Reshaping a minibinder against a Paraburkholderia glutaredoxin

The starting design is a helical minibinder of 65 residues that rests its second and third helices against a glutaredoxin family protein from Paraburkholderia. Every structure here is a computer model, and every verdict on binding is a prediction, with nothing measured.

Target sequence: MTKAAPLTLYARAWCHLCDDMRAALEPLLAEFGAQVEVFDVDTDPMLEARYNELVPVLVCDGVELCHYHLDEARVRAALATRVAAAS

Starting binder: PEELVRRLIRRFIRQVTSEESLRRIMREVRRILRRELPGMSDEEIHRMEQRINRALQRRLRRLQQ

Predicted structure:
């Protein structure tokens, strides 16, 4: 099971900005052949406490890339770096 | 604006009976916040929505146990 780790998206149900970020992220994931793992913060008390008003939060390799709105430049840079390193 | 959040929670908390009702309520909440606070930024509205969403989801989970 060796492949590039997915990006992590912390989100919640019925969240307009969460839905927007997922939609904006999809073409970037397709372009780079990347995956995202979505965690519903309301199913885990630690995540709920940590991320409540901050969702959506997008993380790559433990580092936050952006929250609320997709930062396309940062996401592209992170994805491109992963592709280069996987050589 | 914090008082509005508390009023909306009080208004809607007893209407939460299912995920479908919560979906309907959160659409209504966003509409009300935009109407009542037309000059407030999207991010400020979002933070208010998340506080309301959290409170209502906690109610729903208690009903489902």
């Amino acid at each position: 099971m060796t492949k590039a780790a997915p990006l992590t998206l912390y989100a919640r149900a019925w969240c307009h900005l969460c839905d927007d970020m997922r939609a904006a992220l999809e073409p970037l994931l397709a372009e780079f052949g990347a995956q995202v793992e979505v965690f519903d913060v309301d199913t885990d008390p630690m995540l709920e406490a940590r991320y409540n008003e901050l969702v959506p939060v997008l993380v790559c390799d433990g580092v936050e890339l952006c929250h609320y709105h997709l930062d396309e430049a940062r996401v592209r840079a992170a994805l491109a770096t992963r592709v280069a390193a996987a050589s | 604006p914090e008082e509005l959040v508390r009023r909306l929670i009080r208004r809607f908390i007893r209407q939460v009976t299912s995920e479908e009702s919560l979906r309907r309520i959160m659409r209504e909440v966003r509409r009300i916040l935009r109407r009542e606070l037309p000059g407030m930024s999207d991010e400020e509205i979002h933070r208010m929505e998340q506080r309301i969403n959290r409170a209502l989801q906690r109610r729903l989970r208690r009903l489902q146990q």

The binder's second helix surrounds target W14 and reaches target H16. Its third helix runs from target Y68 and L17, past R12 and V55, to the acidic E53, E48 and D42. Each variant is built on the running best, initially this design, and compared with it. Substitutions always refer to the binder.

The first variant is E19R/R23Y/N53D. Binder E19 and R23 lie against target W14, while N53 touches target R12 and hydrogen bonds to the backbone of A13 and W14. Predicted affinity falls sharply, leaving no reliable pose. Aspartate cannot donate hydrogen bonds as asparagine does, which may matter, though the three changes cannot be separated.

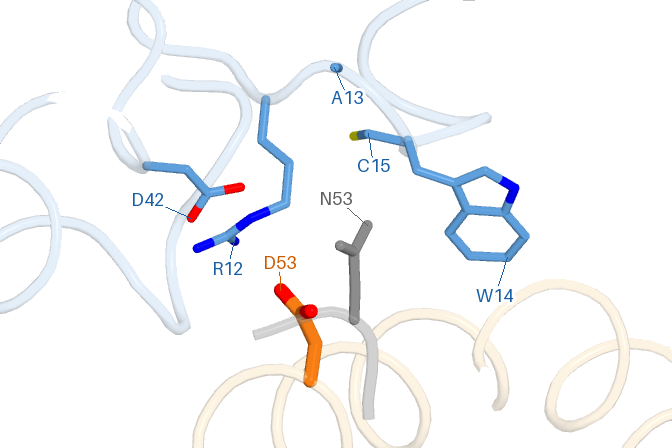
N53D near target R12, A13, W14, C15 and D42, with the old side chain gray, the new one orange and target residues blue. Dashes in these pictures mark polar contacts in a single prediction; the discussion ignores those that don't recur across predictions.

Q15E alters a first-helix residue with no lasting target contact. Predicted affinity holds about level, and the starting design stays. The glutamate also makes no steady contact, which probably explains the indifference.

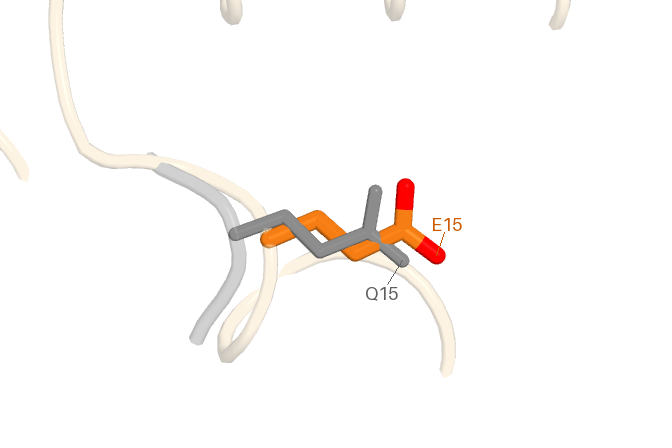
Q15E, with no target residue near enough to draw.

R47H/R54Q/R61F replaces third-helix arginines. R47 lies against target E53, R54 touches N52 and forms a salt bridge with E48, and R61 grazes target D42 and T43. The result is a steep fall in predicted affinity, with no dependable placement. Removing so much positive charge opposite an acidic surface is a plausible cause.

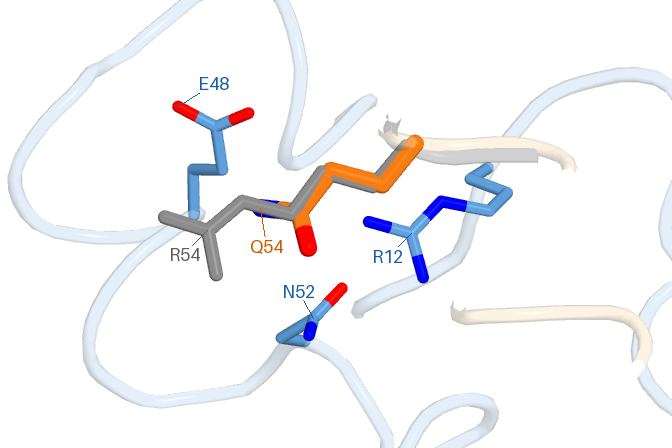
R54Q laid onto the earlier pose, with target R12, E48 and N52.

In R30M/E43Q/R47F, the outgoing residues touch target H16, Y68 and E53, respectively. Predicted affinity falls heavily, and the pose is uncertain. Phenylalanine may suit E53 poorly, but the other substitutions could be equally responsible.

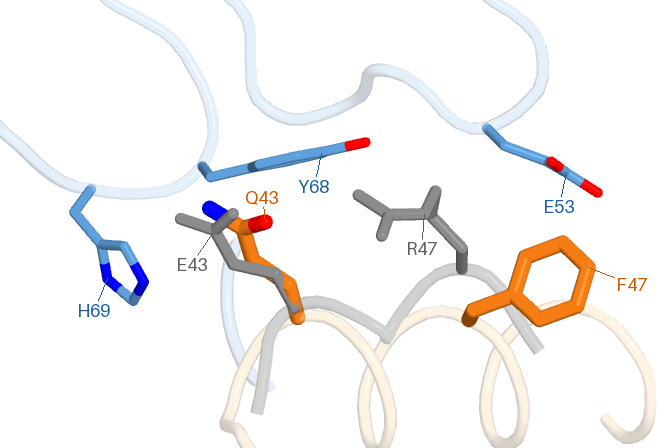
R47F and E43Q with target E53, Y68 and H69.

R51M/N53K/R61Y changes the arginine that pairs with target E53, the asparagine bonded to the target backbone, and the arginine near target D42. Predicted affinity falls far, and no convincing complex emerges. Methionine cannot form the salt bridge, and lysine would bring positive charge near target R12, so either could contribute.

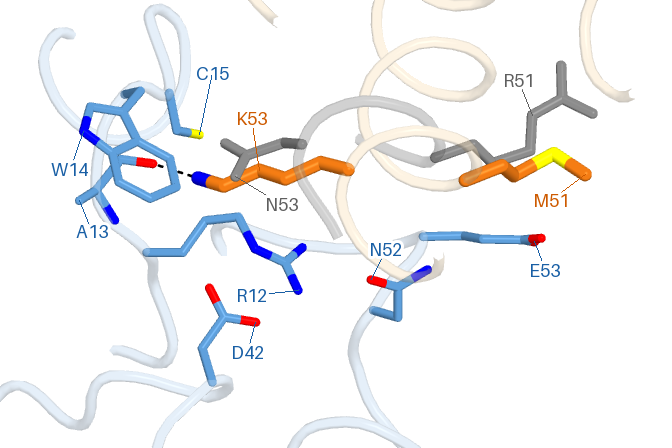
N53K and R51M with target R12, A13, W14, C15, D42, N52 and E53.

R47E alone reverses the charge of a residue resting on target E53. Predicted affinity falls. The glutamate hydrogen bonds to target Y68 instead, and binder Q50 trades its contacts with R12 and V55 for C15. Binder R54 shifts from E48 to pair with E53, approaching the like-charged R12. Repulsion between the new glutamate and target E53 may drive this rearrangement.

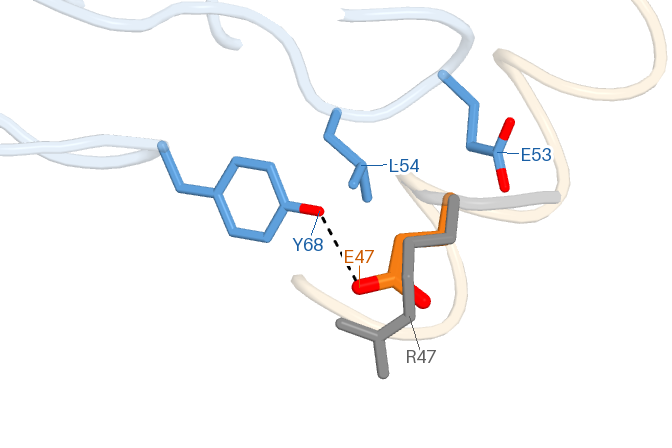
R47E with target E53, L54 and Y68.

R51H/R54E replaces the arginines that form salt bridges with target E53 and E48. A large fall in predicted affinity follows, without a trustworthy pose. Histidine is shorter and mostly neutral, and glutamate would face another acid, so both pairings are probably lost.

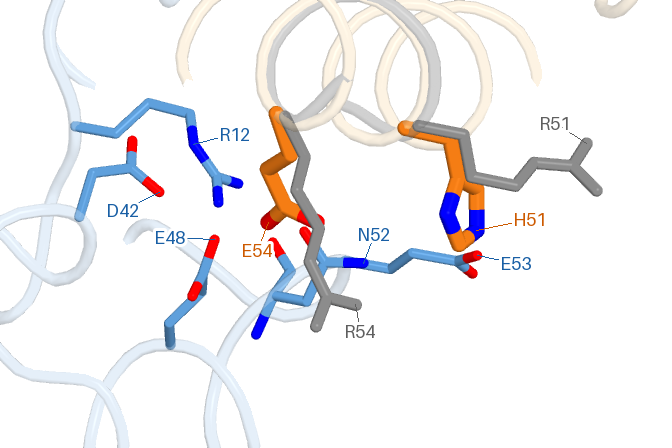
R54E and R51H laid onto the earlier pose, with target R12, D42, E48, N52 and E53.

P1S/R27D/Q50M changes two residues without steady target contacts, along with Q50, which hydrogen bonds to target R12 and touches E53 and V55. Predicted affinity rises, making this the running best. M50 nestles against R12, C15, E53 and V55, while binder R54 loses its salt bridge to E48. A flexible, nonpolar side chain plausibly suits the cysteine and valine. S1 and D27 stay clear of the target, so M50 is the likeliest contributor, though it is not tested alone.

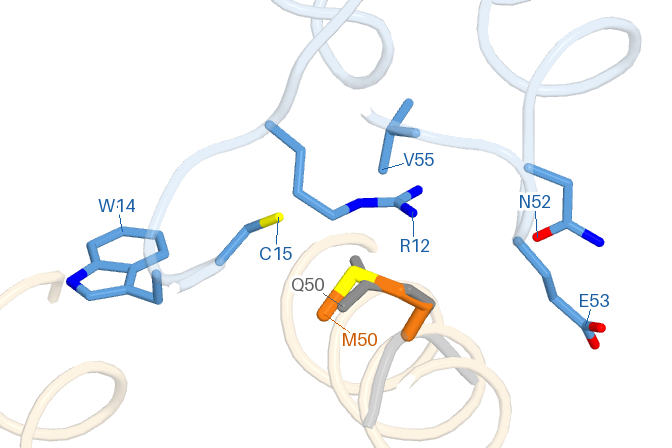
Q50M with target R12, W14, C15, N52, E53 and V55.

Next comes M26E/H46K/R54Y. M26 lies on target W14 and R54 on E48 and N52, while H46 contacts L17 and Y68 and hydrogen bonds to the V55 backbone. Predicted affinity falls drastically, and the binder has no assured position. New charges beside the tryptophan and leucine may be poorly accommodated.

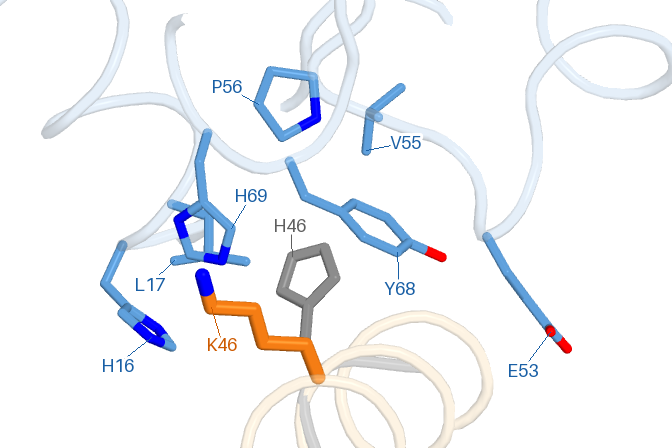
H46K laid onto the earlier pose, with target H16, L17, E53, V55, P56, Y68 and H69.

E19D/M26A shortens two side chains that touch target W14. Here predicted affinity falls sharply. D19 still reaches the ring, but A26 does not. Binder M50 loses V55, and N53 loses R12 and its bond to A13, although R54 regains the E48 salt bridge. Reduced support around the tryptophan may loosen the neighboring contacts.

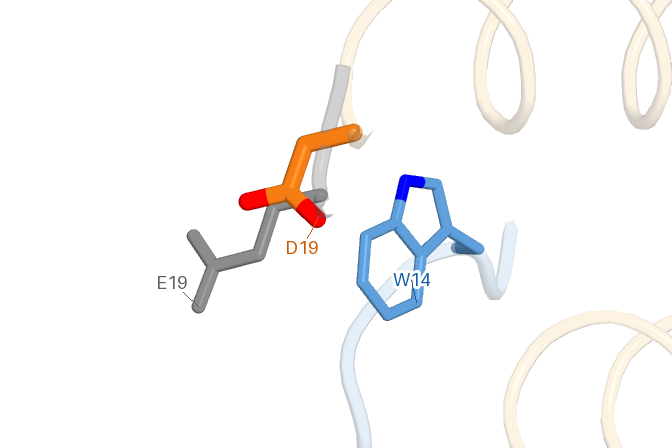
E19D beside target W14.

H46E/N53G/Q57I replaces the histidine and asparagine that bond to the target backbone, plus Q57, which now touches target W14 and hydrogen bonds to D42. Predicted affinity falls a long way, with no credible pose. None of the incoming side chains normally donates a hydrogen bond, and glycine may also weaken the helix.

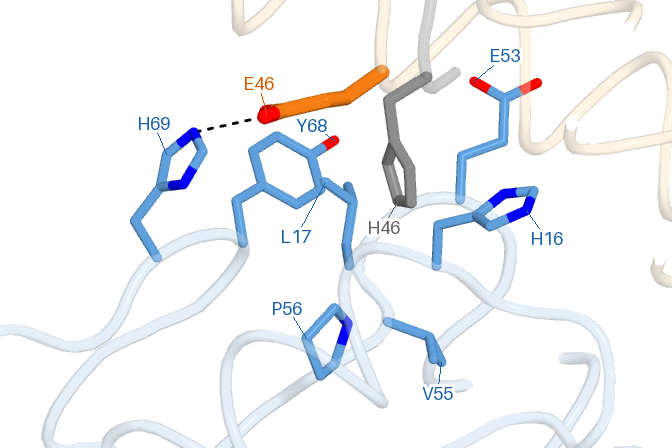
H46E with target H16, L17, E53, V55, P56, Y68 and H69.

In E43R/E49N, the outgoing E43 rests on target Y68 and now hydrogen bonds to H69, while E49 only brushes H16. Predicted affinity falls. R43 keeps Y68 but lacks the H69 bond, and N49 makes no steady contact. Binder R54 loses N52, and Q57 draws back from target D42 while bonding to the A13 backbone. Losing a hydrogen-bond acceptor beside H69 is one possible explanation.

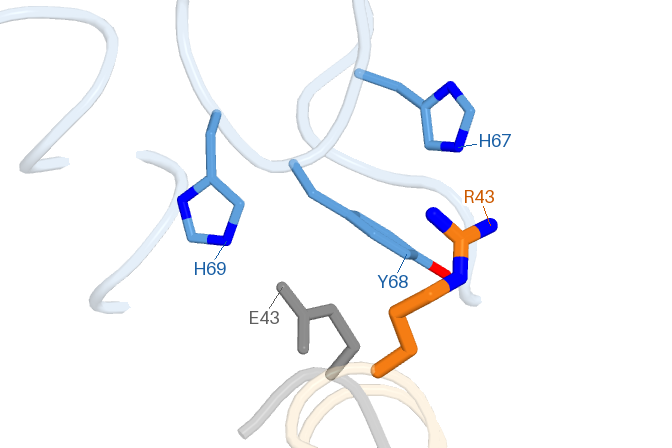
E43R with target H67, Y68 and H69.

R23G/D42V replaces an arginine lying on target W14 and a binder aspartate with no steady contact. Predicted affinity rises, and this variant becomes the running best. G23 scarcely meets W14, and V42 lightly touches target L17 and H69. These faint contacts explain little, although removing a charge near the leucine may help.

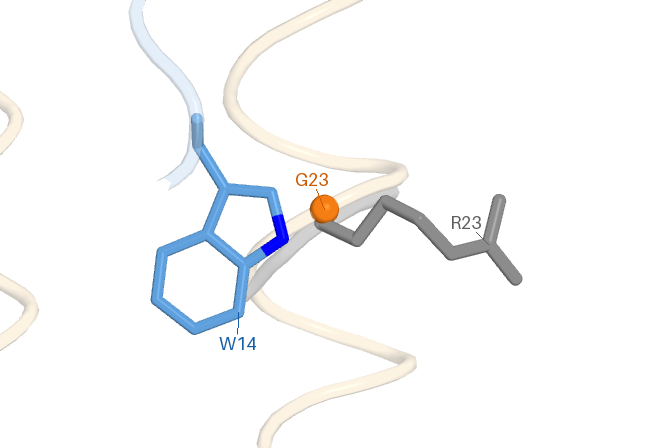
R23G beside target W14.

M26K changes only the methionine against target W14. Predicted affinity falls steeply. Lysine still touches the ring and binder D27 joins it, but L22 loses W14 and M50 loses C15 and V55. Together with the glutamate and alanine variants, this suggests that position 26 needs both length and nonpolar character.

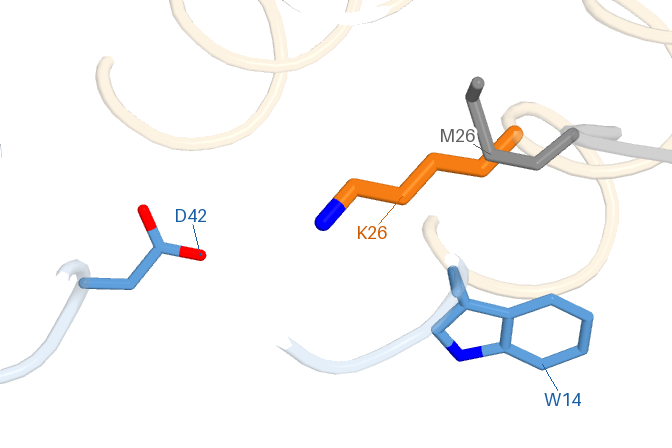
M26K with target W14 and D42.

V42E puts an acid in place of the valine grazing target L17 and H69. Predicted affinity falls. The glutamate grazes the same residues, so contacts do not explain the difference. With aspartate also absent from the running best, a preference for an uncharged residue here is a reasonable inference.

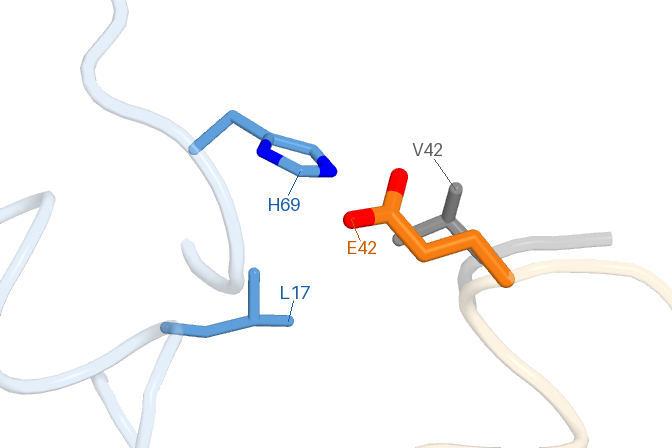
V42E with target L17 and H69.

Q57R replaces the glutamine that touches target W14 and hydrogen bonds to target D42. Predicted affinity rises, giving a new running best. R57 lies against D42, and binder E19 gains a hydrogen bond to W14. Positive charge near the aspartate probably helps, although the model shows no salt bridge between them.

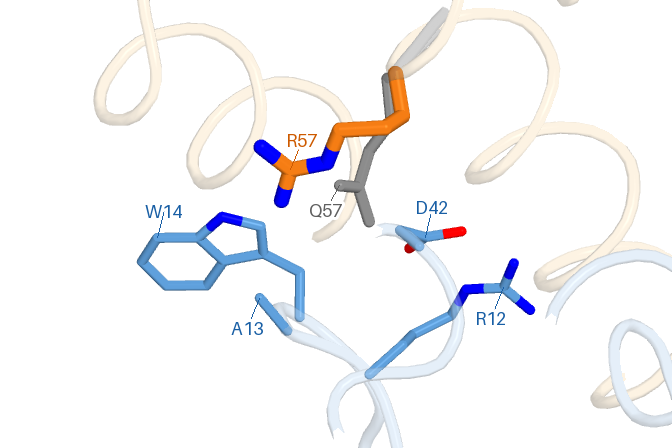
Q57R with target R12, A13, W14 and D42.

The best design overall carries P1S/R23G/R27D/D42V/Q50M/Q57R. Its predicted affinity is far above that of the start, and its interface is modelled with confidence.

Final binder: SEELVRRLIRRFIRQVTSEESLGRIMDEVRRILRRELPGMSVEEIHRMEMRINRALRRRLRRLQQ

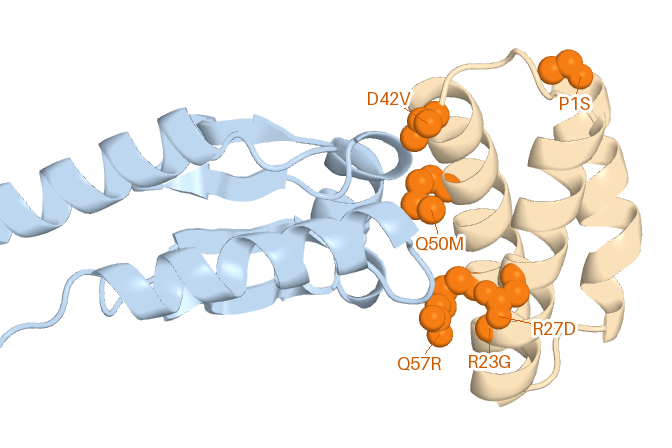
The final complex, with the target pale blue, the binder pale orange and side chains that differ from the start as orange spheres.

The predictions favor a binder that surrounds target W14 with nonpolar M26 and L22, with E19 hydrogen bonding to the ring. They favor methionine at binder position 50, against target C15 and V55, and valine over an acid at position 42. Binder H46 and N53 supply hydrogen bonds to the target backbone, while R30 and E43 bond to target H16 and H69. Support for keeping these polar residues comes only from the models and from combined substitutions.

Along the target's acidic side, the predictions favor arginines: binder R47 and R51 by E53, R54 and R58 by E48, and R57 and R61 by D42. The clearest things to avoid are lysine at binder position 26 and glutamate at 42 or 47. Shortening the side chains around target W14 at positions 19 and 26 together, or removing several third-helix arginines at once, is also predicted to weaken binding.